The target is a protein of the antibiotic biosynthesis monooxygenase family from Sporolactobacillaceae, possibly a single domain of it. Its binding site combines helices, a loop and strands, with many basic side chains among nonpolar ones. The binder is a nanobody, numbered sequentially rather than by an antibody scheme.

Target: MFVTNACFEVDKAGEDRLKAKARKNEQDIQGASGLVSYECWRTDHKDTIEYVFVSKWEKQDHFKAWISRDAHVEEHKARRQRKKESGVEPQYPFKKTLRFYEVVEPDQTEQV

Starting nanobody: EVQLVESGGGLVQAGGSLRLSCVASGIGFLLDGMAWYRQPPGNERDWVATIDKDSIEYADSVKGRFTVSRDNAKNTLYLQMNSLEPEDTATYYCWDEDLEIWGQGTLVTVSS

Computed backbone of the complex, before any changes:
Amino acid sequence: MFVTNACFEVDKAGEDRLKAKARKNEQDIQGASGLVSYECWRTDHKDTIEYVFVSKWEKQDHFKAWISRDAHVEEHKARRQRKKESGVEPQYPFKKTLRFYEVVEPDQTEQV
Amino acid sequence: EVQLVESGGGLVQAGGSLRLSCVASGIGFLLDGMAWYRQPPGNERDWVATIDKDSIEYADSVKGRFTVSRDNAKNTLYLQMNSLEPEDTATYYCWDEDLEIWGQGTLVTVSS
């Protein structure tokens, strides 16, 4: 199994934008092929808020297909077009760290 | 950790050329939407160019001088910069639109 951990950190004033991102992601990921589980974790720090999006997939290729899906690609194209027309550079307000993992089975019983 | 690593920056005279590279590590592939941005000293990040499966787009200020390409076998995004001018001086960043991660940047200095 393949696991993604996407950690987003913002100043506390920016939490509403991160909540909106979390809500949209939860709606979009429902029913994704090969999705085993999805969770969103939240914690406070002294000066910031942290959200962690944890998705577990049967295979890496399922995650790859989901992150490259047409709706997601079309959202980025639309954002680029609005930027070109307005001339305003969008600010990406989050500090993001992305990590991938394999699931380790606790009771390993066989090796070849 | 999934990372984008830029290289190929340096000092070049006006009229010269450089090729920047952006290598993805910790992931084993490039996704569909990739972009180049640049941050001139003391300014905000400006969009330079975007490549996805359907198109390649350029900012008007670099059209005809810069070329984006990718080598999926090497997980590498390239920016060929020709006819460089002093106003091209900036830190150049690659950006993965799907994963929403930045590279660390590579400095390009164009002297007159």

Every structure and binding effect here is a model's prediction, not a measurement. Each variant applies its swaps to the running best and is compared with it.

## Variant 1: F29D/E100D

In CDR1, F29 rests against target K64. In CDR3, E100 forms salt bridges with target K21 and K96 and hydrogen-bonds to Y92. With F29D/E100D, engagement will likely be impaired. D29 only grazes K64, while D100 touches target H76 and hydrogen-bonds to K96 through the backbone. Aspartate may be too short to bridge the lysines, though either swap could be responsible.

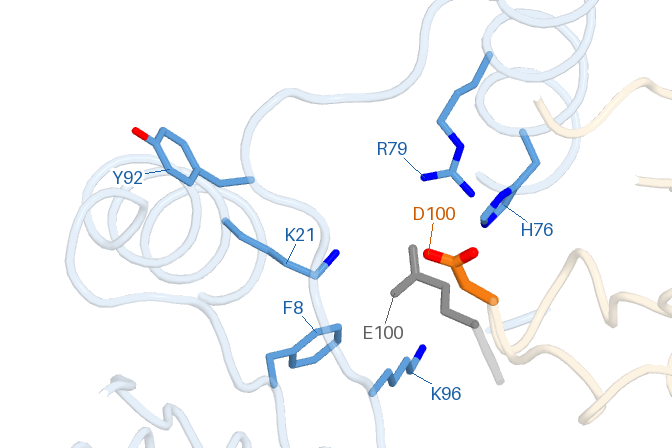
E100D near target K21, H76, Y92 and K96, with the old side chain gray, the new one orange and target residues blue. The close-ups each come from a single predicted structure, whose polar contacts are dashed; some don't hold up in repeat predictions, and the text doesn't count them.

## Variant 2: E97R/L99I/E100N

In CDR3, E97 pairs with target R80, L99 lies against target F63 and L98, and E100 bridges the lysines. E97R/L99I/E100N is predicted to be a far weaker binder. The model cannot place it reliably, so its contacts are unknown. Removing acids and adding arginine plausibly suits this basic site poorly.

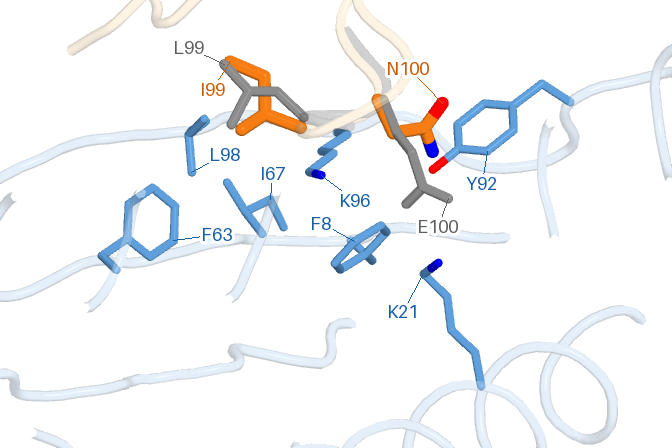
E100N and L99I, laid onto the earlier pose, near target K21, F63, K96 and L98.

## Variant 3: T50Q/D98I

T50 in CDR2 touches target R80, and D98 in CDR3 touches target H72. T50Q/D98I renders the binder more potent in the prediction and becomes the running best. Q50 keeps the R80 contact, while I98 settles against target I67, V73 and H76. That largely nonpolar patch probably prefers a hydrocarbon to an acid, although the swaps share the credit.

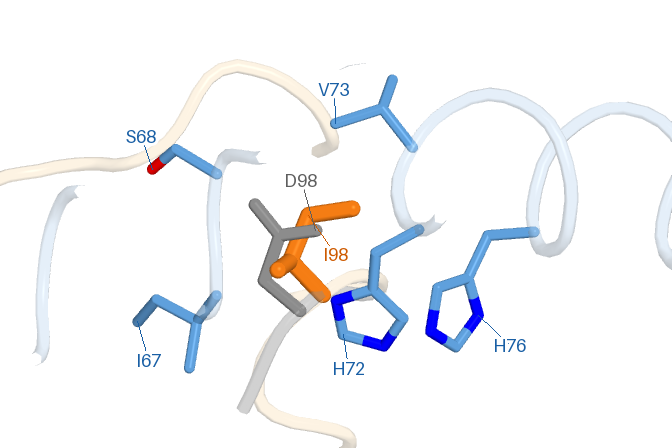
D98I among target I67, H72, V73 and H76.

## Variant 4: G26L/E57T/I101F

G26 in CDR1 skims target F100, E57 in CDR2 pairs with target K84, and I101 in CDR3 leans on target K96. Given G26L/E57T/I101F, the model expects diminished binding. T57 gives up the salt bridge, and L26 and F101 only brush the target, so the added bulk seems to offer little in return.

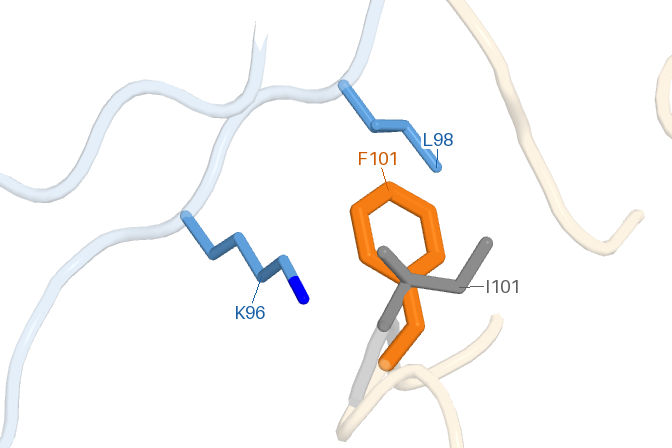
I101F beside target K96 and L98.

## Variant 5: D52G/E97D

D52 in CDR2 and E97 both pair with target R80, and they touch K77 and H76, respectively. Carrying D52G/E97D, the binder is predicted to be impaired. D97 preserves the glutamate's contacts, but G52 has no lasting partner. The missing side chain at 52 is the likelier cause.

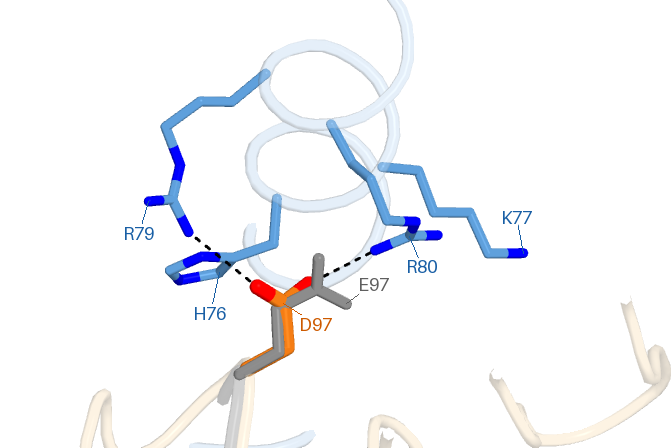
E97D near target H76, K77, R79 and R80.

## Variant 6: D32Y/D52I/I98F

D32 in CDR1 has no stable partner, D52 pairs with target R80, and I98 covers target I67, V73 and H76. D32Y/D52I/I98F is computed to be favorable for binding, and all of it carries forward. Y32 reaches target S68, I52 lies against H76 and K77, and F98 adds H72. Framework Y37 also gains hydrogen bonds to target R80 and E89. Broader coverage of the helical surface appears to outweigh the lost salt bridges to R80.

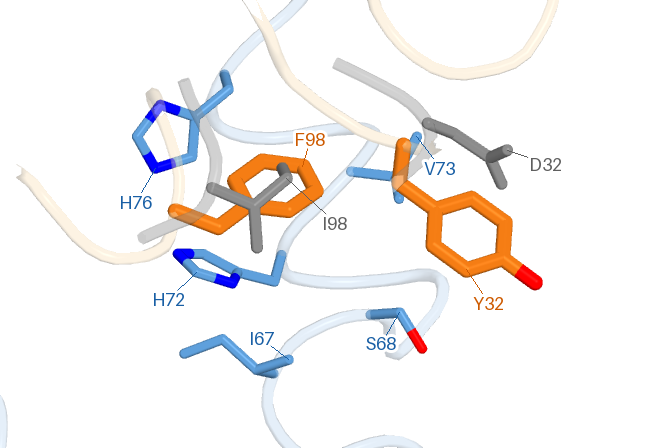
I98F and D32Y against target I67, S68, H72, V73 and H76.

## Variant 7: L99K/E100M/I101L

L99 nestles against target F63, I67 and L98, E100 bridges target K21 and K96, and I101 touches target L98. If the binder takes on L99K/E100M/I101L, its engagement will likely be severely impaired. K99 loses F63 and I67, M100 cannot form salt bridges, and L101 makes only glancing contact. Putting charge in a greasy spot while removing it beside lysines probably hurts on both fronts.

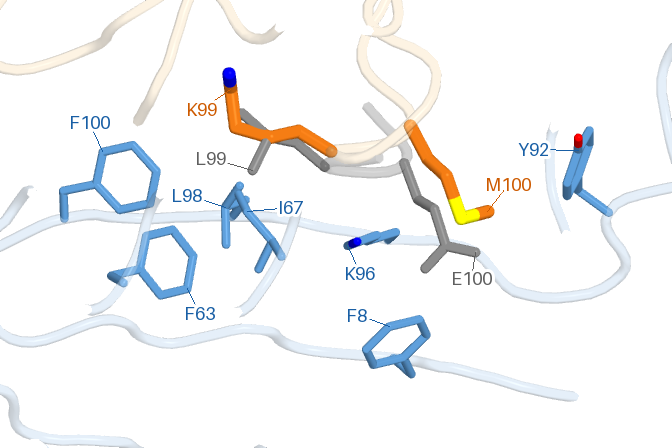
L99K and E100M near target F63, I67, Y92, K96 and L98.

## Variant 8: Y32V

Y32 rests on target S68. Y32V is predicted to be a stronger binder and becomes the running best. Valine touches the same serine, so the contacts do not explain the gain. A compact nonpolar side chain may simply fit more easily.

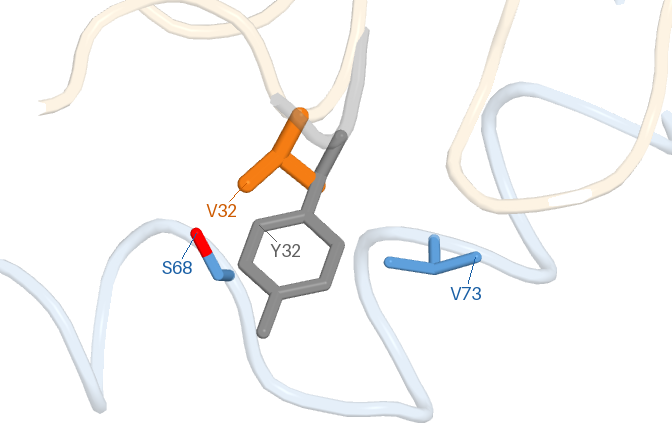
Y32V beside target S68 and V73.

## Variant 9: I52D

I52 now spans target V73, H76 and K77. Restoring the original aspartate with I52D renders the binder much less potent, according to the model. D52 and E97 regain their salt bridges with target R80, but the isoleucine's packing disappears, as does Y37's hold on target E89. This single swap suggests that nonpolar fit at 52 is worth more than charge pairing.

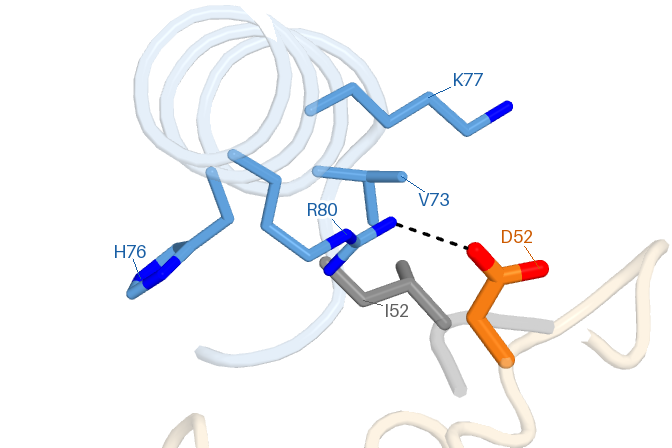
I52D near target V73, H76, K77 and R80.

## Variant 10: V32E

V32 sits against target S68. Given V32E, the model expects reduced binding. Glutamate hardly reaches the serine and finds no basic partner, so its charge probably brings a cost with no reward.

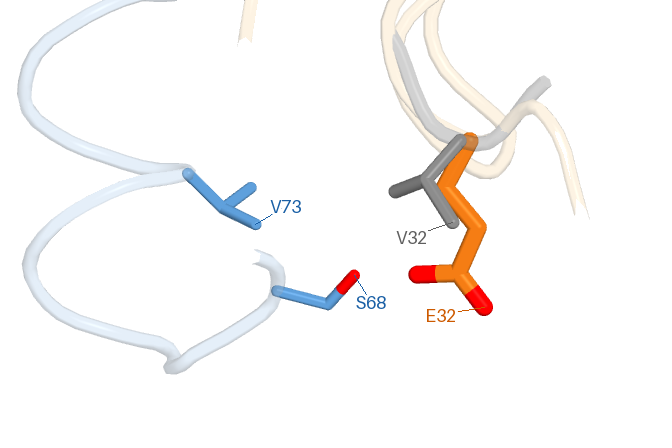
V32E beside target S68 and V73.

## Variant 11: I52Y

I52 lies along target V73, H76 and K77. Carrying I52Y, the binder is predicted to be greatly impaired. Tyrosine keeps H76 and K77 but trades V73 for R80, and binder E57 stops packing against that arginine. The ring may be too large for the space isoleucine fills.

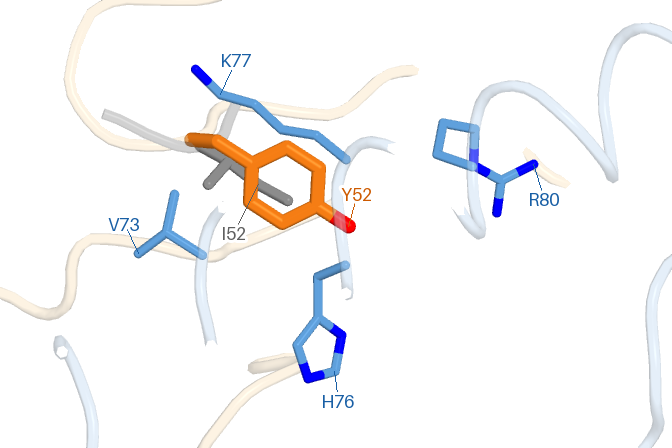
I52Y among target V73, H76, K77 and R80.

## Variant 12: I27V

I27 in CDR1 contacts target F100. I27V is computed to be roughly neutral for binding, and the running best keeps isoleucine. Valine touches the same ring, so the extra carbon appears dispensable.

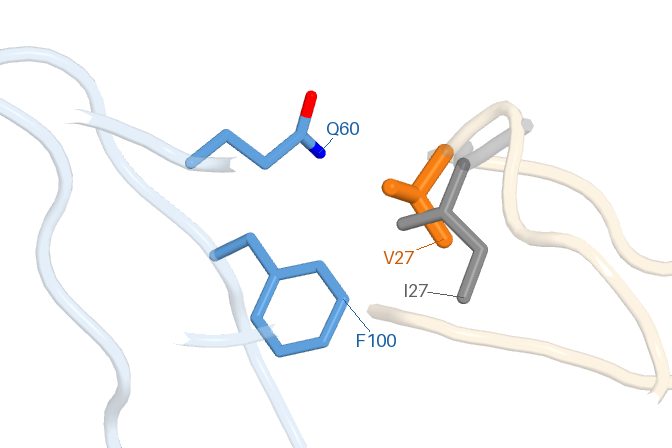
I27V near target Q60 and F100.

## Variant 13: Y58W/I101M

Y58 in CDR2 grazes target K84, and I101 rests on target L98. With Y58W/I101M, engagement will likely be weakened. W58 gains a backbone hydrogen bond to K84 and M101 adds target K96, while binder E100 slips off target Y92. These mixed changes do not clearly explain the decline.

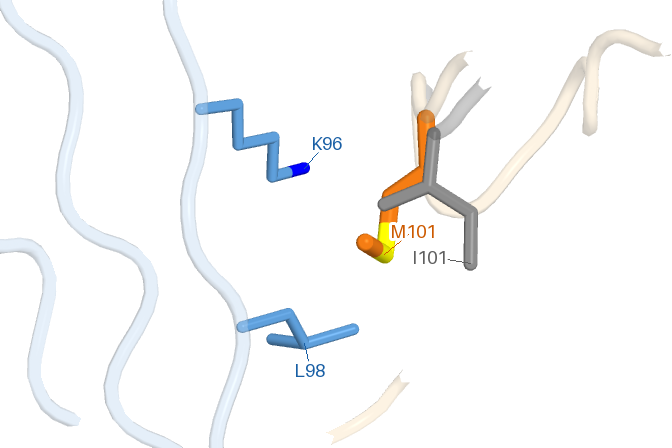
I101M beside target K96 and L98.

## Variant 14: E100V

E100 pairs with target K21 and K96 and lies against Y92. E100V is predicted to be a far weaker binder. Valine keeps the Y92 contact and makes a backbone hydrogen bond to K96, but the salt bridges vanish. With no other swap involved, this is the clearest sign that the lysines favor an acidic partner.

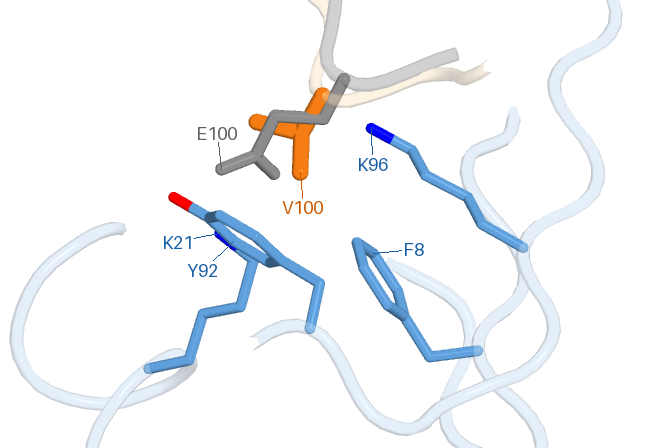
E100V near target F8, K21, Y92 and K96.

## Variant 15: V32N/F98I

V32 touches target S68, and F98 covers target I67, H72, V73 and H76. V32N/F98I renders the binder much less potent in the prediction. N32 loses steady contact, and I98 retains only I67 and H72. Both swaps thin the nonpolar coverage, which probably explains the drop, though their shares are unknown.

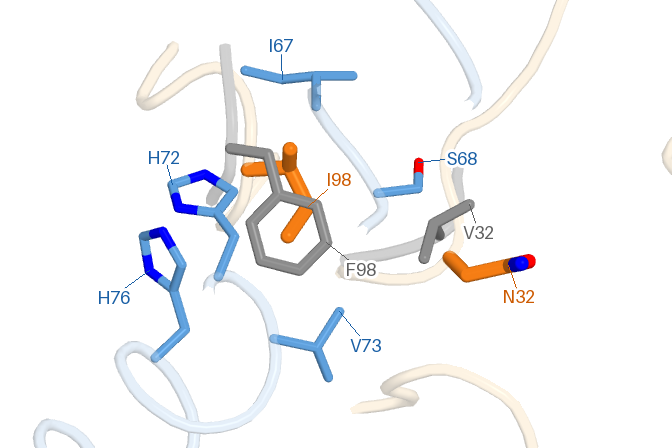
F98I and V32N near target I67, S68, H72, V73 and H76.

## Variant 16: Q50F

Q50 lies against target R80 and hydrogen-bonds to it. Given Q50F, the model expects sharply diminished binding. Phenylalanine still touches the arginine but cannot supply that bond. Binder W47 also loses target K84, and E57 loses R80, so the ring may crowd its neighbors too.

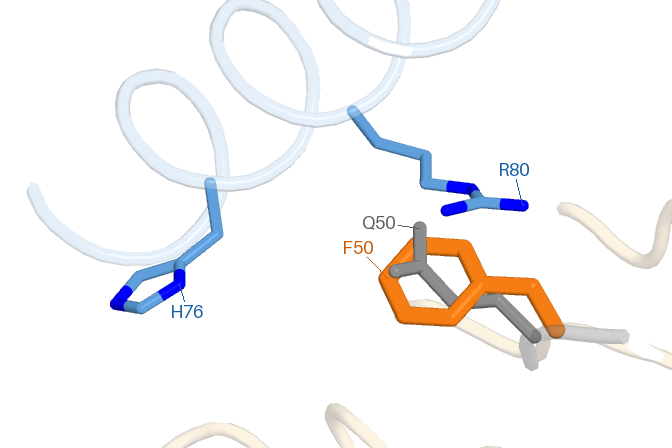
Q50F beside target H76 and R80.

## Variant 17: F29D/I52Y

F29 fits against target F63, K64 and F100, and I52 against V73, H76 and K77. Carrying F29D/I52Y, the binder is predicted to be heavily impaired. The pose shifts, leaving D29 with a backbone hydrogen bond to K64 and Y52 skimming target S68 and V73. Losing the aromatic contacts may contribute, but I52Y alone already causes a large predicted drop.

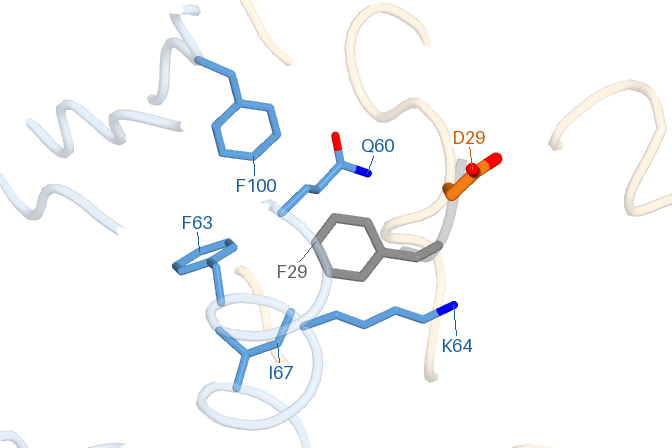
F29D near target Q60, F63, K64, I67 and F100.

## Variant 18: Y58L/E97M

Y58 brushes target K84, and E97 leans on target H76. Y58L/E97M is computed to be strongly unfavorable for binding. L58 has no stable partner, while M97 keeps H76 and adds a backbone hydrogen bond. These local changes explain little, but framework Y37 and W47 lose target E89 and K84, respectively, hinting at an indirect effect.

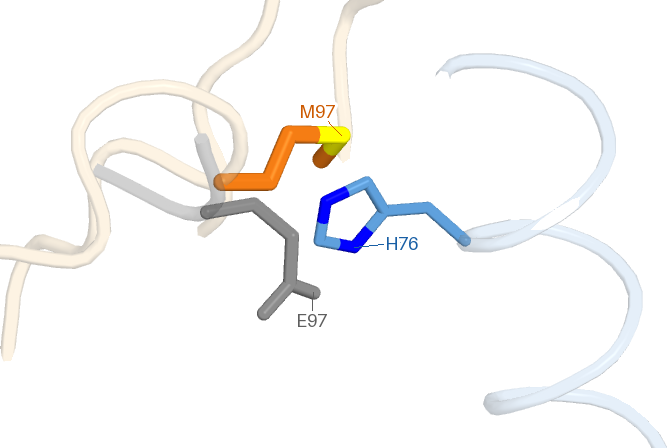
E97M beside target H76.

## Variant 19: Q50T/I52Y/E100D

Q50 hydrogen-bonds to target R80, I52 spans target V73, H76 and K77, and E100 bridges target K21 and K96. If the binder takes on Q50T/I52Y/E100D, engagement will likely be badly impaired. T50 lacks the hydrogen bond, Y52 keeps only V73, and D100 again forms no salt bridges. That fits a need for glutamate's reach, though I52Y could account for the loss by itself.

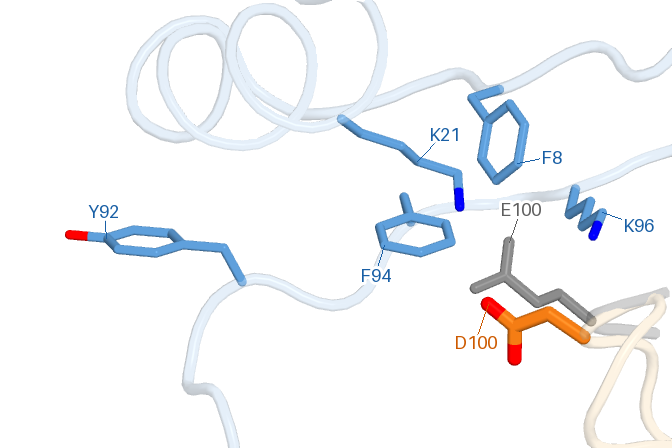
E100D near target F8, K21, Y92, F94 and K96.

## What this target wants

The best design overall is variant 8, which differs from the start by D32V/T50Q/D52I/D98F. It is predicted to bind far better than the start, with a confidently modelled interface.

Final nanobody: EVQLVESGGGLVQAGGSLRLSCVASGIGFLLVGMAWYRQPPGNERDWVAQIIKDSIEYADSVKGRFTVSRDNAKNTLYLQMNSLEPEDTATYYCWDEFLEIWGQGTLVTVSS

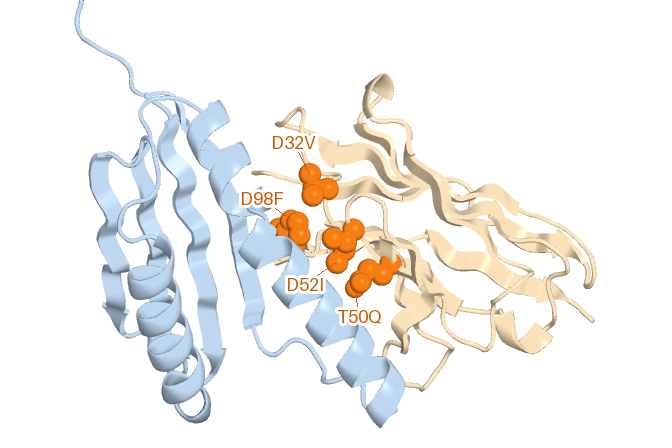
The final complex, with the target pale blue, the binder pale orange and side chains that differ from the start as orange spheres.

Along the helical surface, the predictions favor nonpolar side chains of well-matched size: valine at binder 32 against target S68, and isoleucine at 52 against target V73, H76 and K77. Phenylalanine at binder 98 covers target I67, H72, V73 and H76, though it is never tested alone. Binder F29 and L99 meet the patch around target F63 and F100, where isoleucine and valine serve about equally at binder 27.

They favor polar groups that reach a specific partner, above all binder E100 at target K21 and K96, and Q50 at target R80. The framework contributes too: binder V2 pairs its backbone with target L98, while Y37 and W47 hold target E89, contacts that many of the weakest predicted binders lose in part.

The predictions argue against acids or tyrosine at binder 32 and 52, phenylalanine at 50, and shortening or neutralizing E100. Basic as this site is, they favor an acid only where it reaches a partner without giving up good nonpolar packing.